# Mutating a minibinder against a DUF6985 domain-containing protein

The surface covered on this bacterial DUF6985 domain-containing protein spanned strands, loops and short helical segments. It mixed aromatic and aliphatic side chains with many acidic groups and a few lysines.

Target sequence: MLHDIFGEITFDIGWKRETDISLFGKNYTVKLKIQAYFEEDGITQEQEKSYLAYREDEAGKLHAAEALLRSYSDAPTTRFCPKTLLFGRDGSCALLFDDVEEPEEGIAVCLLPEEKVVSQDEYL

Starting minibinder, 65 residues: GDDEELEPEELKYFYKFLTLLKKKFPKHKKISELVDELLGKKKISKKSPRAVEKLIQRDPNLPEN

The predicted pose of the binder on its target:
């Protein structure tokens, strides 16, 4: 479907499309995912607002993510691979990474409502 | 609250979703094991929907290892 705010998205256990982000001077194609269990749940106003807030200062939020990843690892570009930009139903926004040193765990870089790095075990 | 559990209506809705996941990905080992574990519980914490979401974020449409 074509959404006024999110663009062309498809439903498959949440609304999805691809998006490009830049981290550490490299471009990555990641999944943009808007959380929903069922198609009839739609997209919340909180999800719309958090996406608009993310887009309004995307470079700033991605730079904050870079700084957080550097504080977490000496070699973040080889250790972490971004996979999903997730918008939760409550308006939370996080960038999820695979972690080559902890492949079963990964990490989450929270962007909204606050900026922090947590392990995915701590996040959940 | 502290170590909060899903309310009865939330739990019913969550079970409906778990049933969908099992039907949609019957050959996905990690999803099936988590769904079976959660469906066997009488009380489910608010952390369980996040654990399911984490597993789904890893692209359940990819072939299993």
């Amino acid at each position: 479907m074509l959404h006024d705010i999110f663009g062309e998205i498809t439903f498959d256990i949440g609304w999805k499309r691809e998006t490009d982000i830049s981290l550490f001077g490299k471009n990555y194609t990641v999944k943009l995912k808007i959380q929903a269990y069922f198609e009839e749940d739609g997209i919340t106003q909180e999800q719309e607002k958090s996406y608009l807030a993310y887009r309004e200062d995307e470079a700033g939020k991605l730079h904050a993510a870079e700084a957080l990843l550097r504080s977490y690892s000496d070699a973040p570009t080889t250790r972490f691979c971004p996979k999903t930009l997730l918008f939760g139903r409550d308006g939370s926004c996080a960038l999820l990474f695979d972690d080559v040193e902890e492949p079963e765990e990964g990490i989450a870089v929270c962007l909204l409502p606050e900026e922090k790095v947590v392990s995915q075990d701590e996040y959940l | 609250g502290d170590d909060e559990e899903l309310e009865p209506e939330e739990l019913k809705y969550f079970y409906k979703f778990l049933t969908l996941l099992k039907k949609k990905f019957p050959k996905h080992k990690k999803i099936s094991e988590l769904v079976d574990e959660l469906l066997g519980k009488k009380k489910i914490s608010k952390k369980s929907p996040r654990a399911v979401e984490k597993l789904i974020q890893r692209d359940p449409n990819l072939p299993e290892n």

All structures and binding effects here were computed and would need confirming by experiment. Each round mutated the best design so far, called the reference, and was compared with it. Mutations always refer to the binder.

## Round 1: I56W/N61K

I56 in helix 3 and N61 in a loop had no assignable contacts, since the starting binder could not be placed reliably on the target. The variant's affinity was estimated to be lower than the reference's. Its placement was also uncertain, leaving the decline unexplained, and both mutations were dropped.

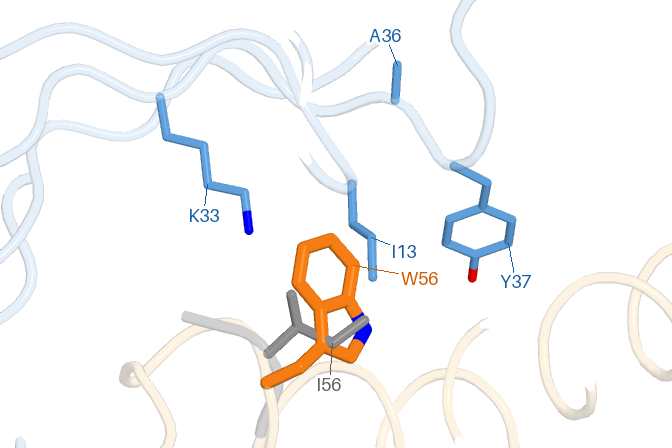
I56W with target I13, K33, A36 and Y37, the old side chain in gray, the new in orange and target residues in blue. Each close-up shows one of several predicted models, with close polar atoms joined by dashes; the text follows the consensus of the predictions, so the two can differ.

## Round 2: K16R/P49V

K16 in helix 1 and P49 in helix 3 likewise had no known partners. Basically, K16R/P49V pushed predicted binding sharply upward, and the variant became the reference. In the now well-defined complex, R16 lay against target F38 and formed a salt bridge with E40, while V49 grazed target Y37. Arginine may have anchored helix 1, and losing proline may have steadied helix 3, but their contributions were not separated.

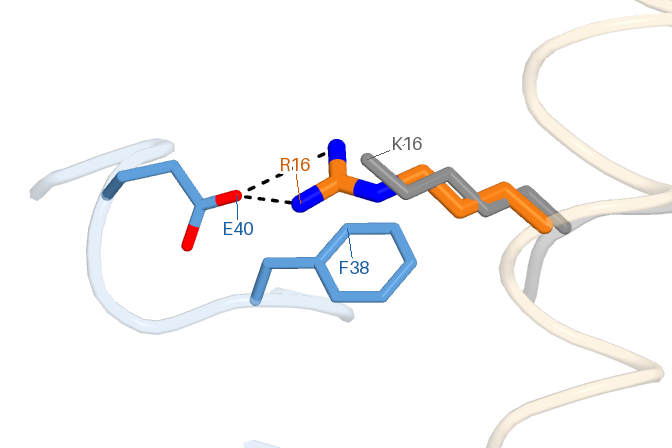
K16R with target F38 and E40.

## Round 3: R16M/V49Y

R16 had engaged target F38 and E40, and V49 had brushed target Y37. With R16M/V49Y, modelled binding went far down, and the reference stood. No reliable complex emerged. Methionine cannot form a salt bridge, and tyrosine may have crowded the interface, so either could have been responsible.

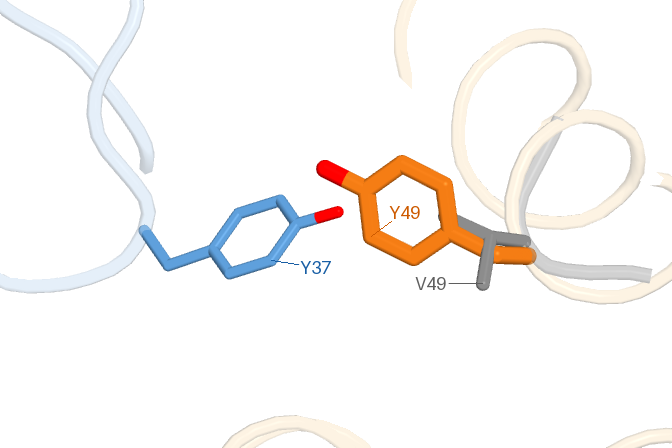
V49Y, overlaid on the earlier pose, with target Y37.

## Round 4: Y13N/Q57E

Y13 in helix 1 had rested against target Y37, F38 and D41, hydrogen bonding to the last. Q57 in helix 3 had hydrogen bonded to target K33 and T84 and touched L96 and L124. The binder ended up with weaker predicted binding, and the pair was discarded. N13 only skimmed the target's rings, while E57 formed salt bridges with target K31 and K33 but lost L96. The lost packing may have outweighed the new charge pairs.

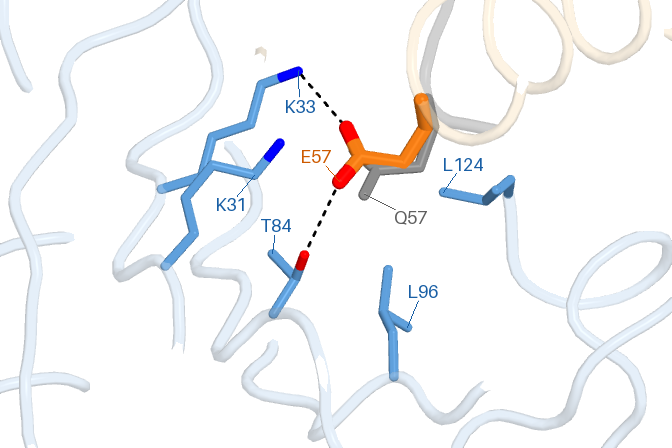
Q57E with target K31, K33, T84, L96 and L124.

## Round 5: Y13L/E64R

Y13 had joined target Y37, F38 and D41, whereas E64, in the terminal loop, had only grazed target K16 and K31. When it came to Y13L/E64R, computed binding got much worse, and the reference was kept. The binder could no longer be placed with confidence. Leucine lacks a hydrogen-bonding group, and arginine may have repelled the target's lysines.

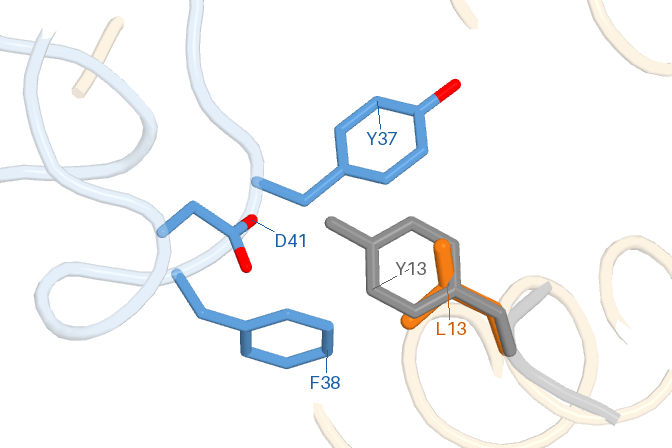
Y13L, overlaid on the earlier pose, with target Y37, F38 and D41.

## Round 6: K24Y/E53S

K24 in helix 1 had formed a salt bridge with target D12 and leaned on I13. E53 in helix 3 had lain against target Y37 and hydrogen bonded to it. This variant's affinity was estimated to be far below the reference's, and it was dropped. No dependable arrangement remained, perhaps because tyrosine lacked the charge, serine lacked the reach, or both.

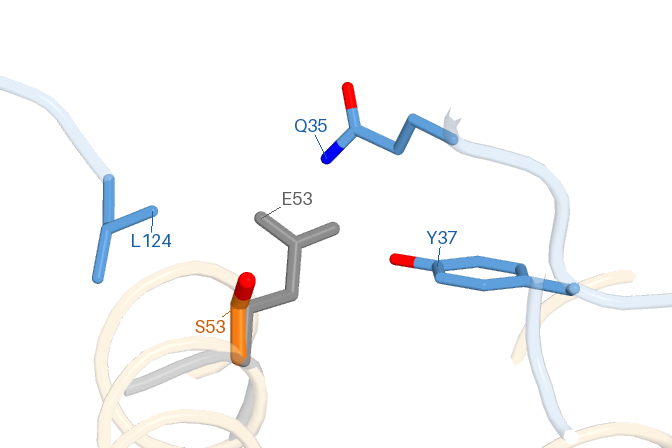
E53S, overlaid on the earlier pose, with target Q35, Y37 and L124.

## Round 7: F17T/K54M

F17 in helix 1 had nestled among target I13, Y37 and F38, and K54 in helix 3 had formed salt bridges with target E105 and D121. The mutations pushed predicted binding steeply downward and were not kept. The binder's position became uncertain. Threonine probably covered the hydrophobic patch poorly, though the lost lysine charge could also have mattered.

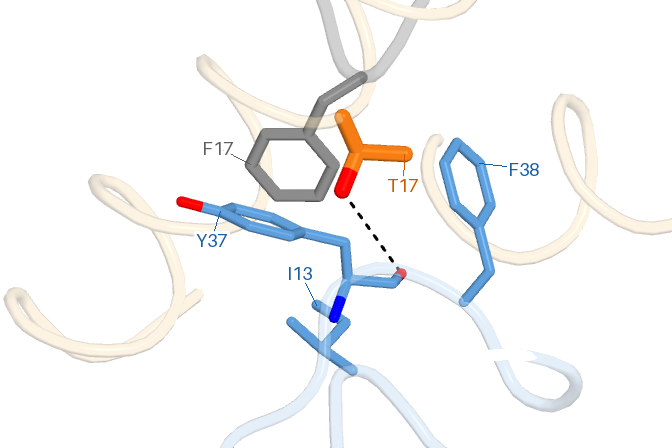
F17T with target I13, Y37 and F38.

## Round 8: Q57L

Q57 had combined hydrogen bonds to target K33 and T84 with packing against L96 and L124. With Q57L, modelled binding went down, so glutamine stayed. Leucine preserved the packing but lost the hydrogen bonds, suggesting that the polar amide suited these target strands.

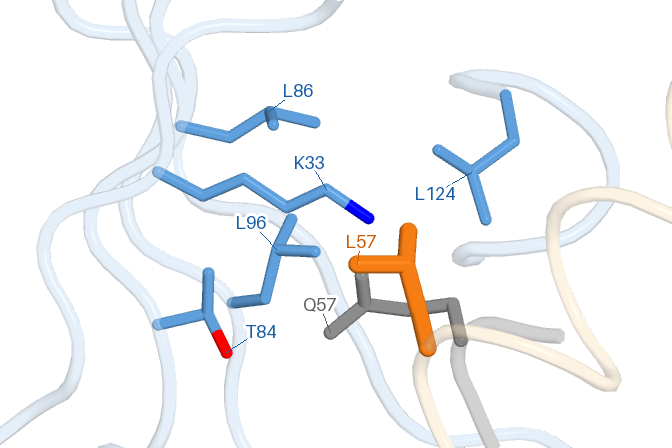
Q57L with target K33, T84, L86, L96 and L124.

## Round 9: Y13F

This mutation removed only the hydroxyl of Y13, which had hydrogen bonded to target D41. The binder ended up with far weaker predicted binding, and tyrosine was retained. No trustworthy complex was found. An aromatic ring alone apparently did not suffice beside the target's aspartate.

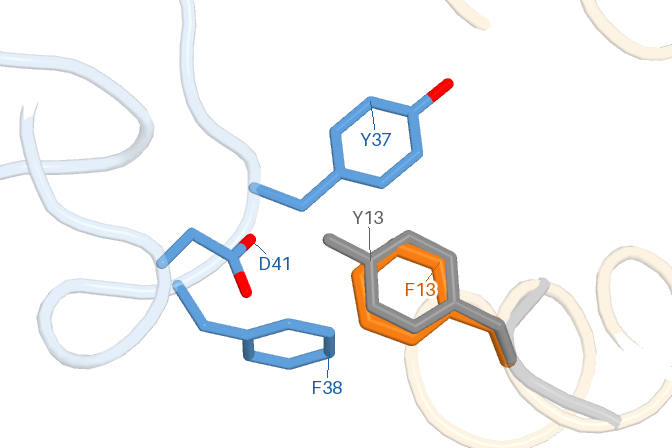
Y13F, overlaid on the earlier pose, with target Y37, F38 and D41.

## Round 10: R58K/E64A

R58, in the loop after helix 3, had formed a salt bridge with target D98 and hydrogen bonds to Q120 and the P103 backbone. E64 had brushed target K16 and K31. For R58K/E64A, computed binding got much worse, and the reference stood. K58 reached the backbone of target E104 and E105 but lost D98, while A64 made no lasting contact. Lysine probably could not reproduce arginine's branched network, although either mutation could have caused the drop.

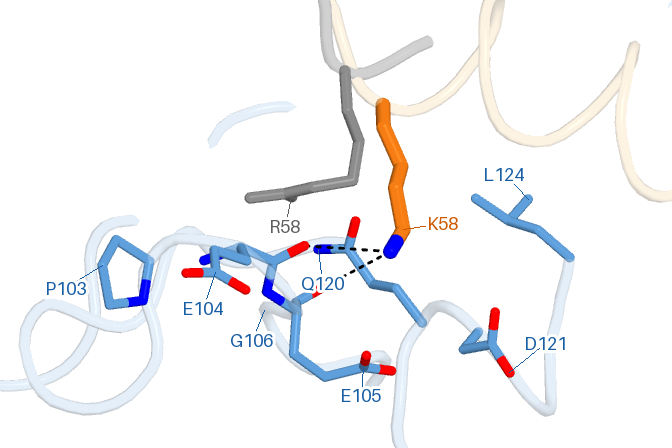
R58K with target P103 through G106, Q120, D121 and L124.

## Round 11: R16H

R16 had lain against target F38 while pairing with E40. The R16H variant's affinity was estimated to be far lower than the reference's, so arginine remained. Histidine kept the F38 contact without the salt bridge. It is shorter and mostly neutral, which suggested that reach and positive charge mattered here.

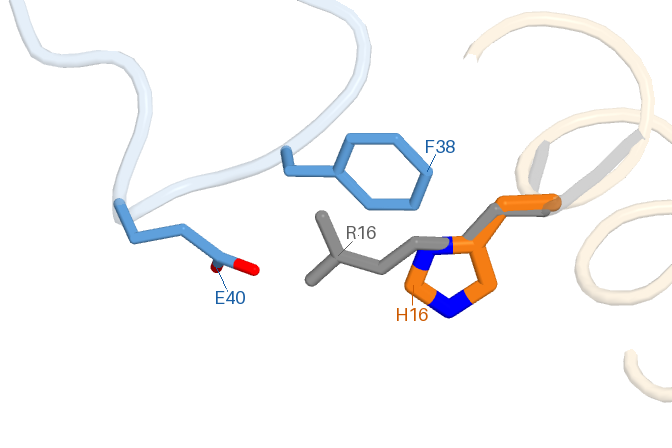
R16H with target F38 and E40.

## Round 12: E53D

E53 had met target Y37 through packing and a hydrogen bond. Basically, E53D pushed predicted binding upward, and it joined K16R/P49V in the reference. D53 made the same kinds of contact, so these did not explain the gain. The shorter side chain may have given up less freedom on binding.

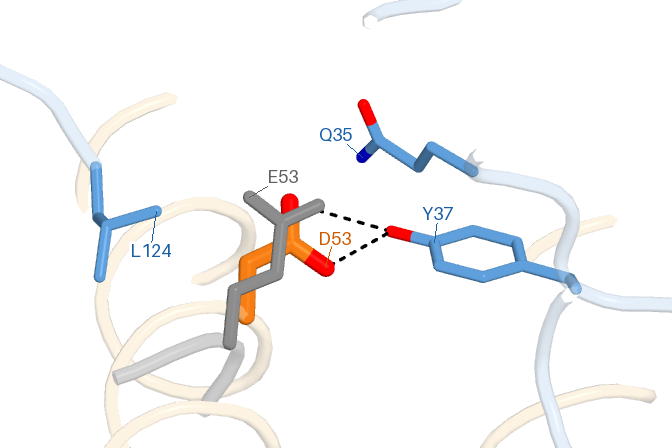
E53D with target Q35, Y37 and L124.

## Round 13: R58Q/P63E

In the new reference, R58 had engaged target D98, Q120, L124 and the backbone of P103 and E105. The binder's loop residue P63 had no stable partner. With R58Q/P63E, modelled binding went down, and both were dropped. Q58 kept hydrogen bonds to target E105 and Q120 but lost D98 and P103, while E63 grazed target K31. The missing salt bridge was a plausible cause.

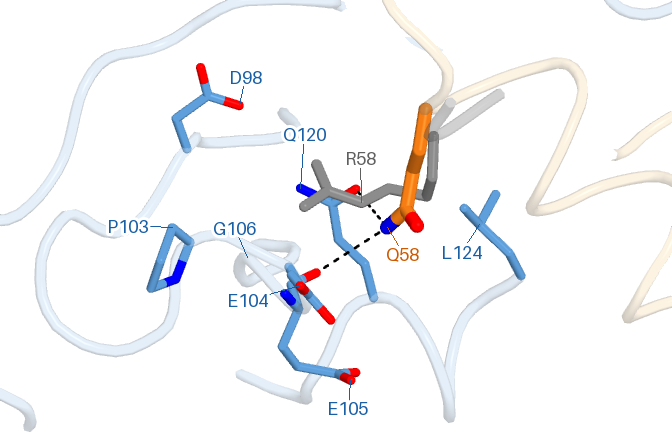
R58Q with target D98, P103 through G106, Q120 and L124.

## Round 14: Y13R/F25W

Y13 had contacted target Y37, F38 and D41, and F25, in the loop after helix 1, had rested on target I13. As for Y13R/F25W, the binder was predicted to bind worse, leaving the reference unchanged. R13 kept target F38 and formed a salt bridge with D41 but lost Y37, while W25 still touched target I13. Reduced aromatic packing or tryptophan's bulk may have been the cost.

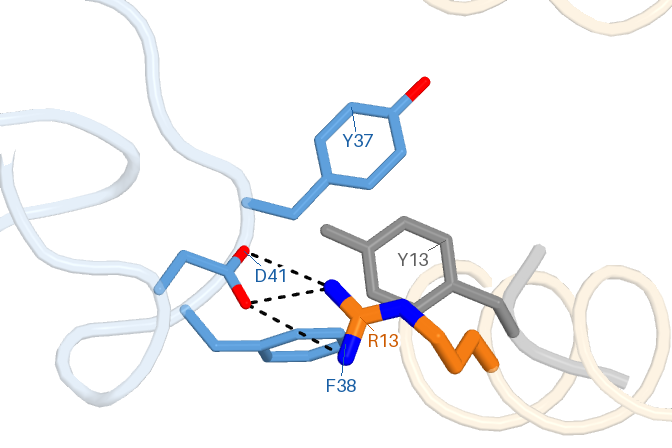
Y13R with target Y37, F38 and D41.

## Round 15: Q57Y/R58K

Q57 had hydrogen bonded to target K33 and touched L96 and L124, while R58 had held its network around target D98. When it came to Q57Y/R58K, computed binding got worse, and neither was kept. Y57 lay against target Q35, L86 and L124, K58 again missed target D98, and D53 lost its packing against target Y37. New backbone hydrogen bonds from binder D59 and P60 to target K33 apparently did not compensate.

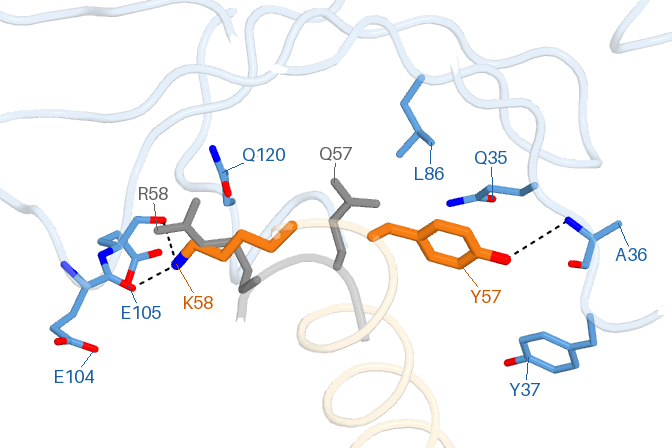
Q57Y/R58K with target Q35, A36, Y37, L86, E104, E105 and Q120.

## Round 16: E64R

E64 had made only glancing contact with target K16 and K31. The E64R variant's affinity was estimated to be far below the reference's, and it was discarded. It had no reliable placement, possibly through repulsion from those lysines. The loss in round 5 therefore could not be assigned to Y13L alone.

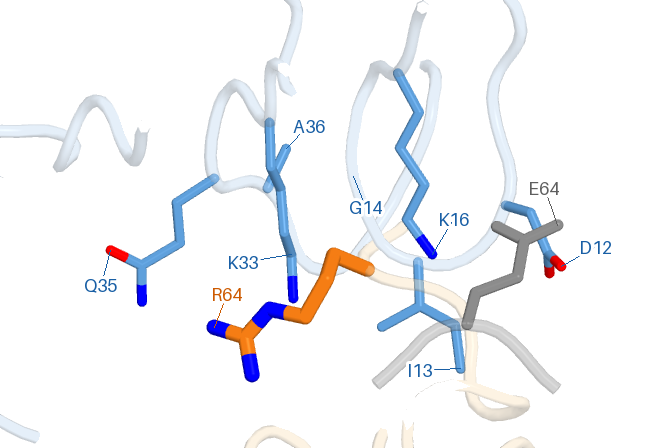
E64R, overlaid on the earlier pose, with target residues including D12, K16 and K33.

## Round 17: R16H/R58H

R16 and R58 had formed salt bridges with target E40 and D98, respectively. The histidines pushed predicted binding sharply downward, and both arginines stayed. The binder shifted: H16 kept only target F38, H58 skimmed target K31 and D98, and Q57 lost its hydrogen bond to target K33. Losing both charge pairs probably loosened the interface.

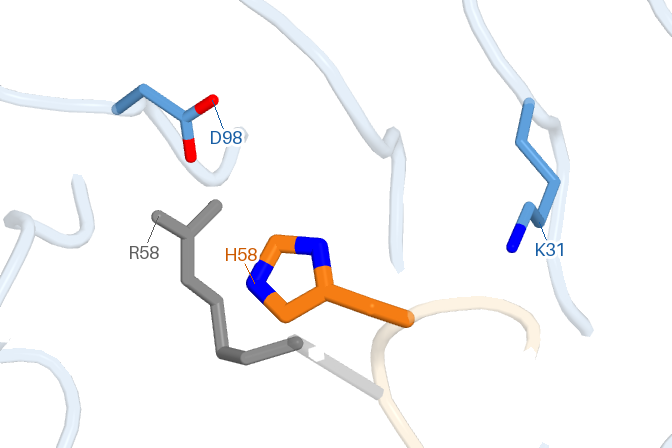
R58H, with the old binder overlaid on the new pose, and target K31 and D98.

## Round 18: E64Q

E64, lightly touching target K16 and K31, became a neutral residue of similar size. With E64Q, modelled binding went far down, and glutamate was retained. Q64 still brushed those lysines, plus target D12, while Q57 traded packing against target L96 for K33. These small changes hardly explained the drop, though longer-range attraction to the lysines may have been lost.

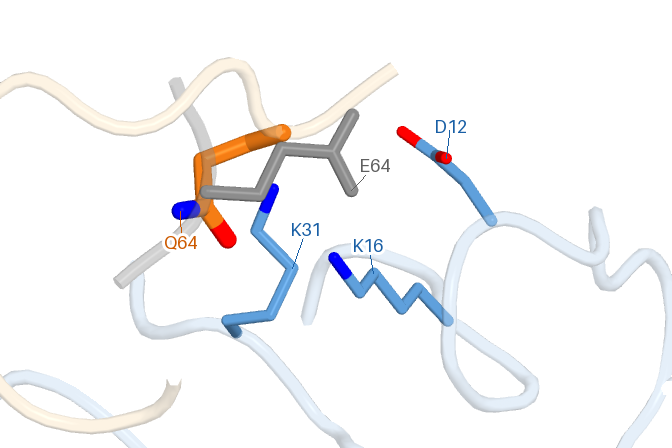
E64Q with target D12, K16 and K31.

## The resulting design

The best design carried K16R/P49V/E53D. It had a confidently modelled interface and was predicted to bind far better than the start.

Final sequence: GDDEELEPEELKYFYRFLTLLKKKFPKHKKISELVDELLGKKKISKKSVRAVDKLIQRDPNLPEN

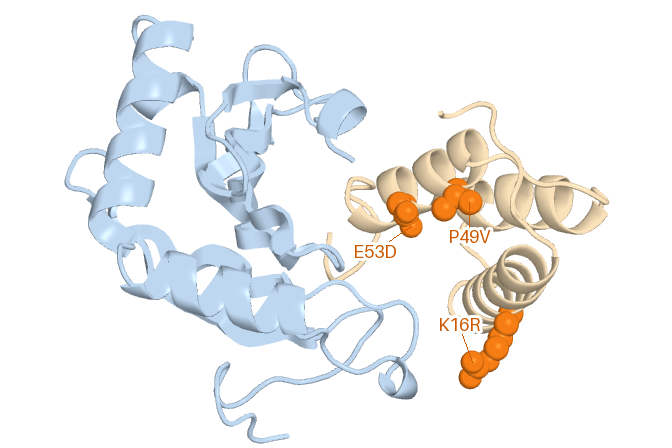
The final complex, with the target pale blue, the binder pale orange and side chains that differ from the start as orange spheres.

## What this target wants from a binder

The predictions favored hydrophobic cover over target I13, Y37 and F38, supplied by binder Y13, F14, F17, L20 and F25. Beside this patch, they favored tyrosine at position 13, with its hydroxyl toward target D41, arginine at 16 for target E40, and aspartate over glutamate at 53 for target Y37.

Elsewhere they favored glutamine at 57 for target K33, arginine at 58 for target D98 and the nearby backbone, and a negative charge at 64 near target K16 and K31. Binder K24 paired with target D12, while K54 finally lay against target D121 and L124. Support for F17, K24, F25, K54 and R58 came only from paired mutations, and F14 and L20 were never varied.

The predictions argued against purely hydrophobic side chains at 13 or 57, shorter or neutral replacements for the interface arginines, and neutralizing or reversing the charge at 64, however slight its contacts looked.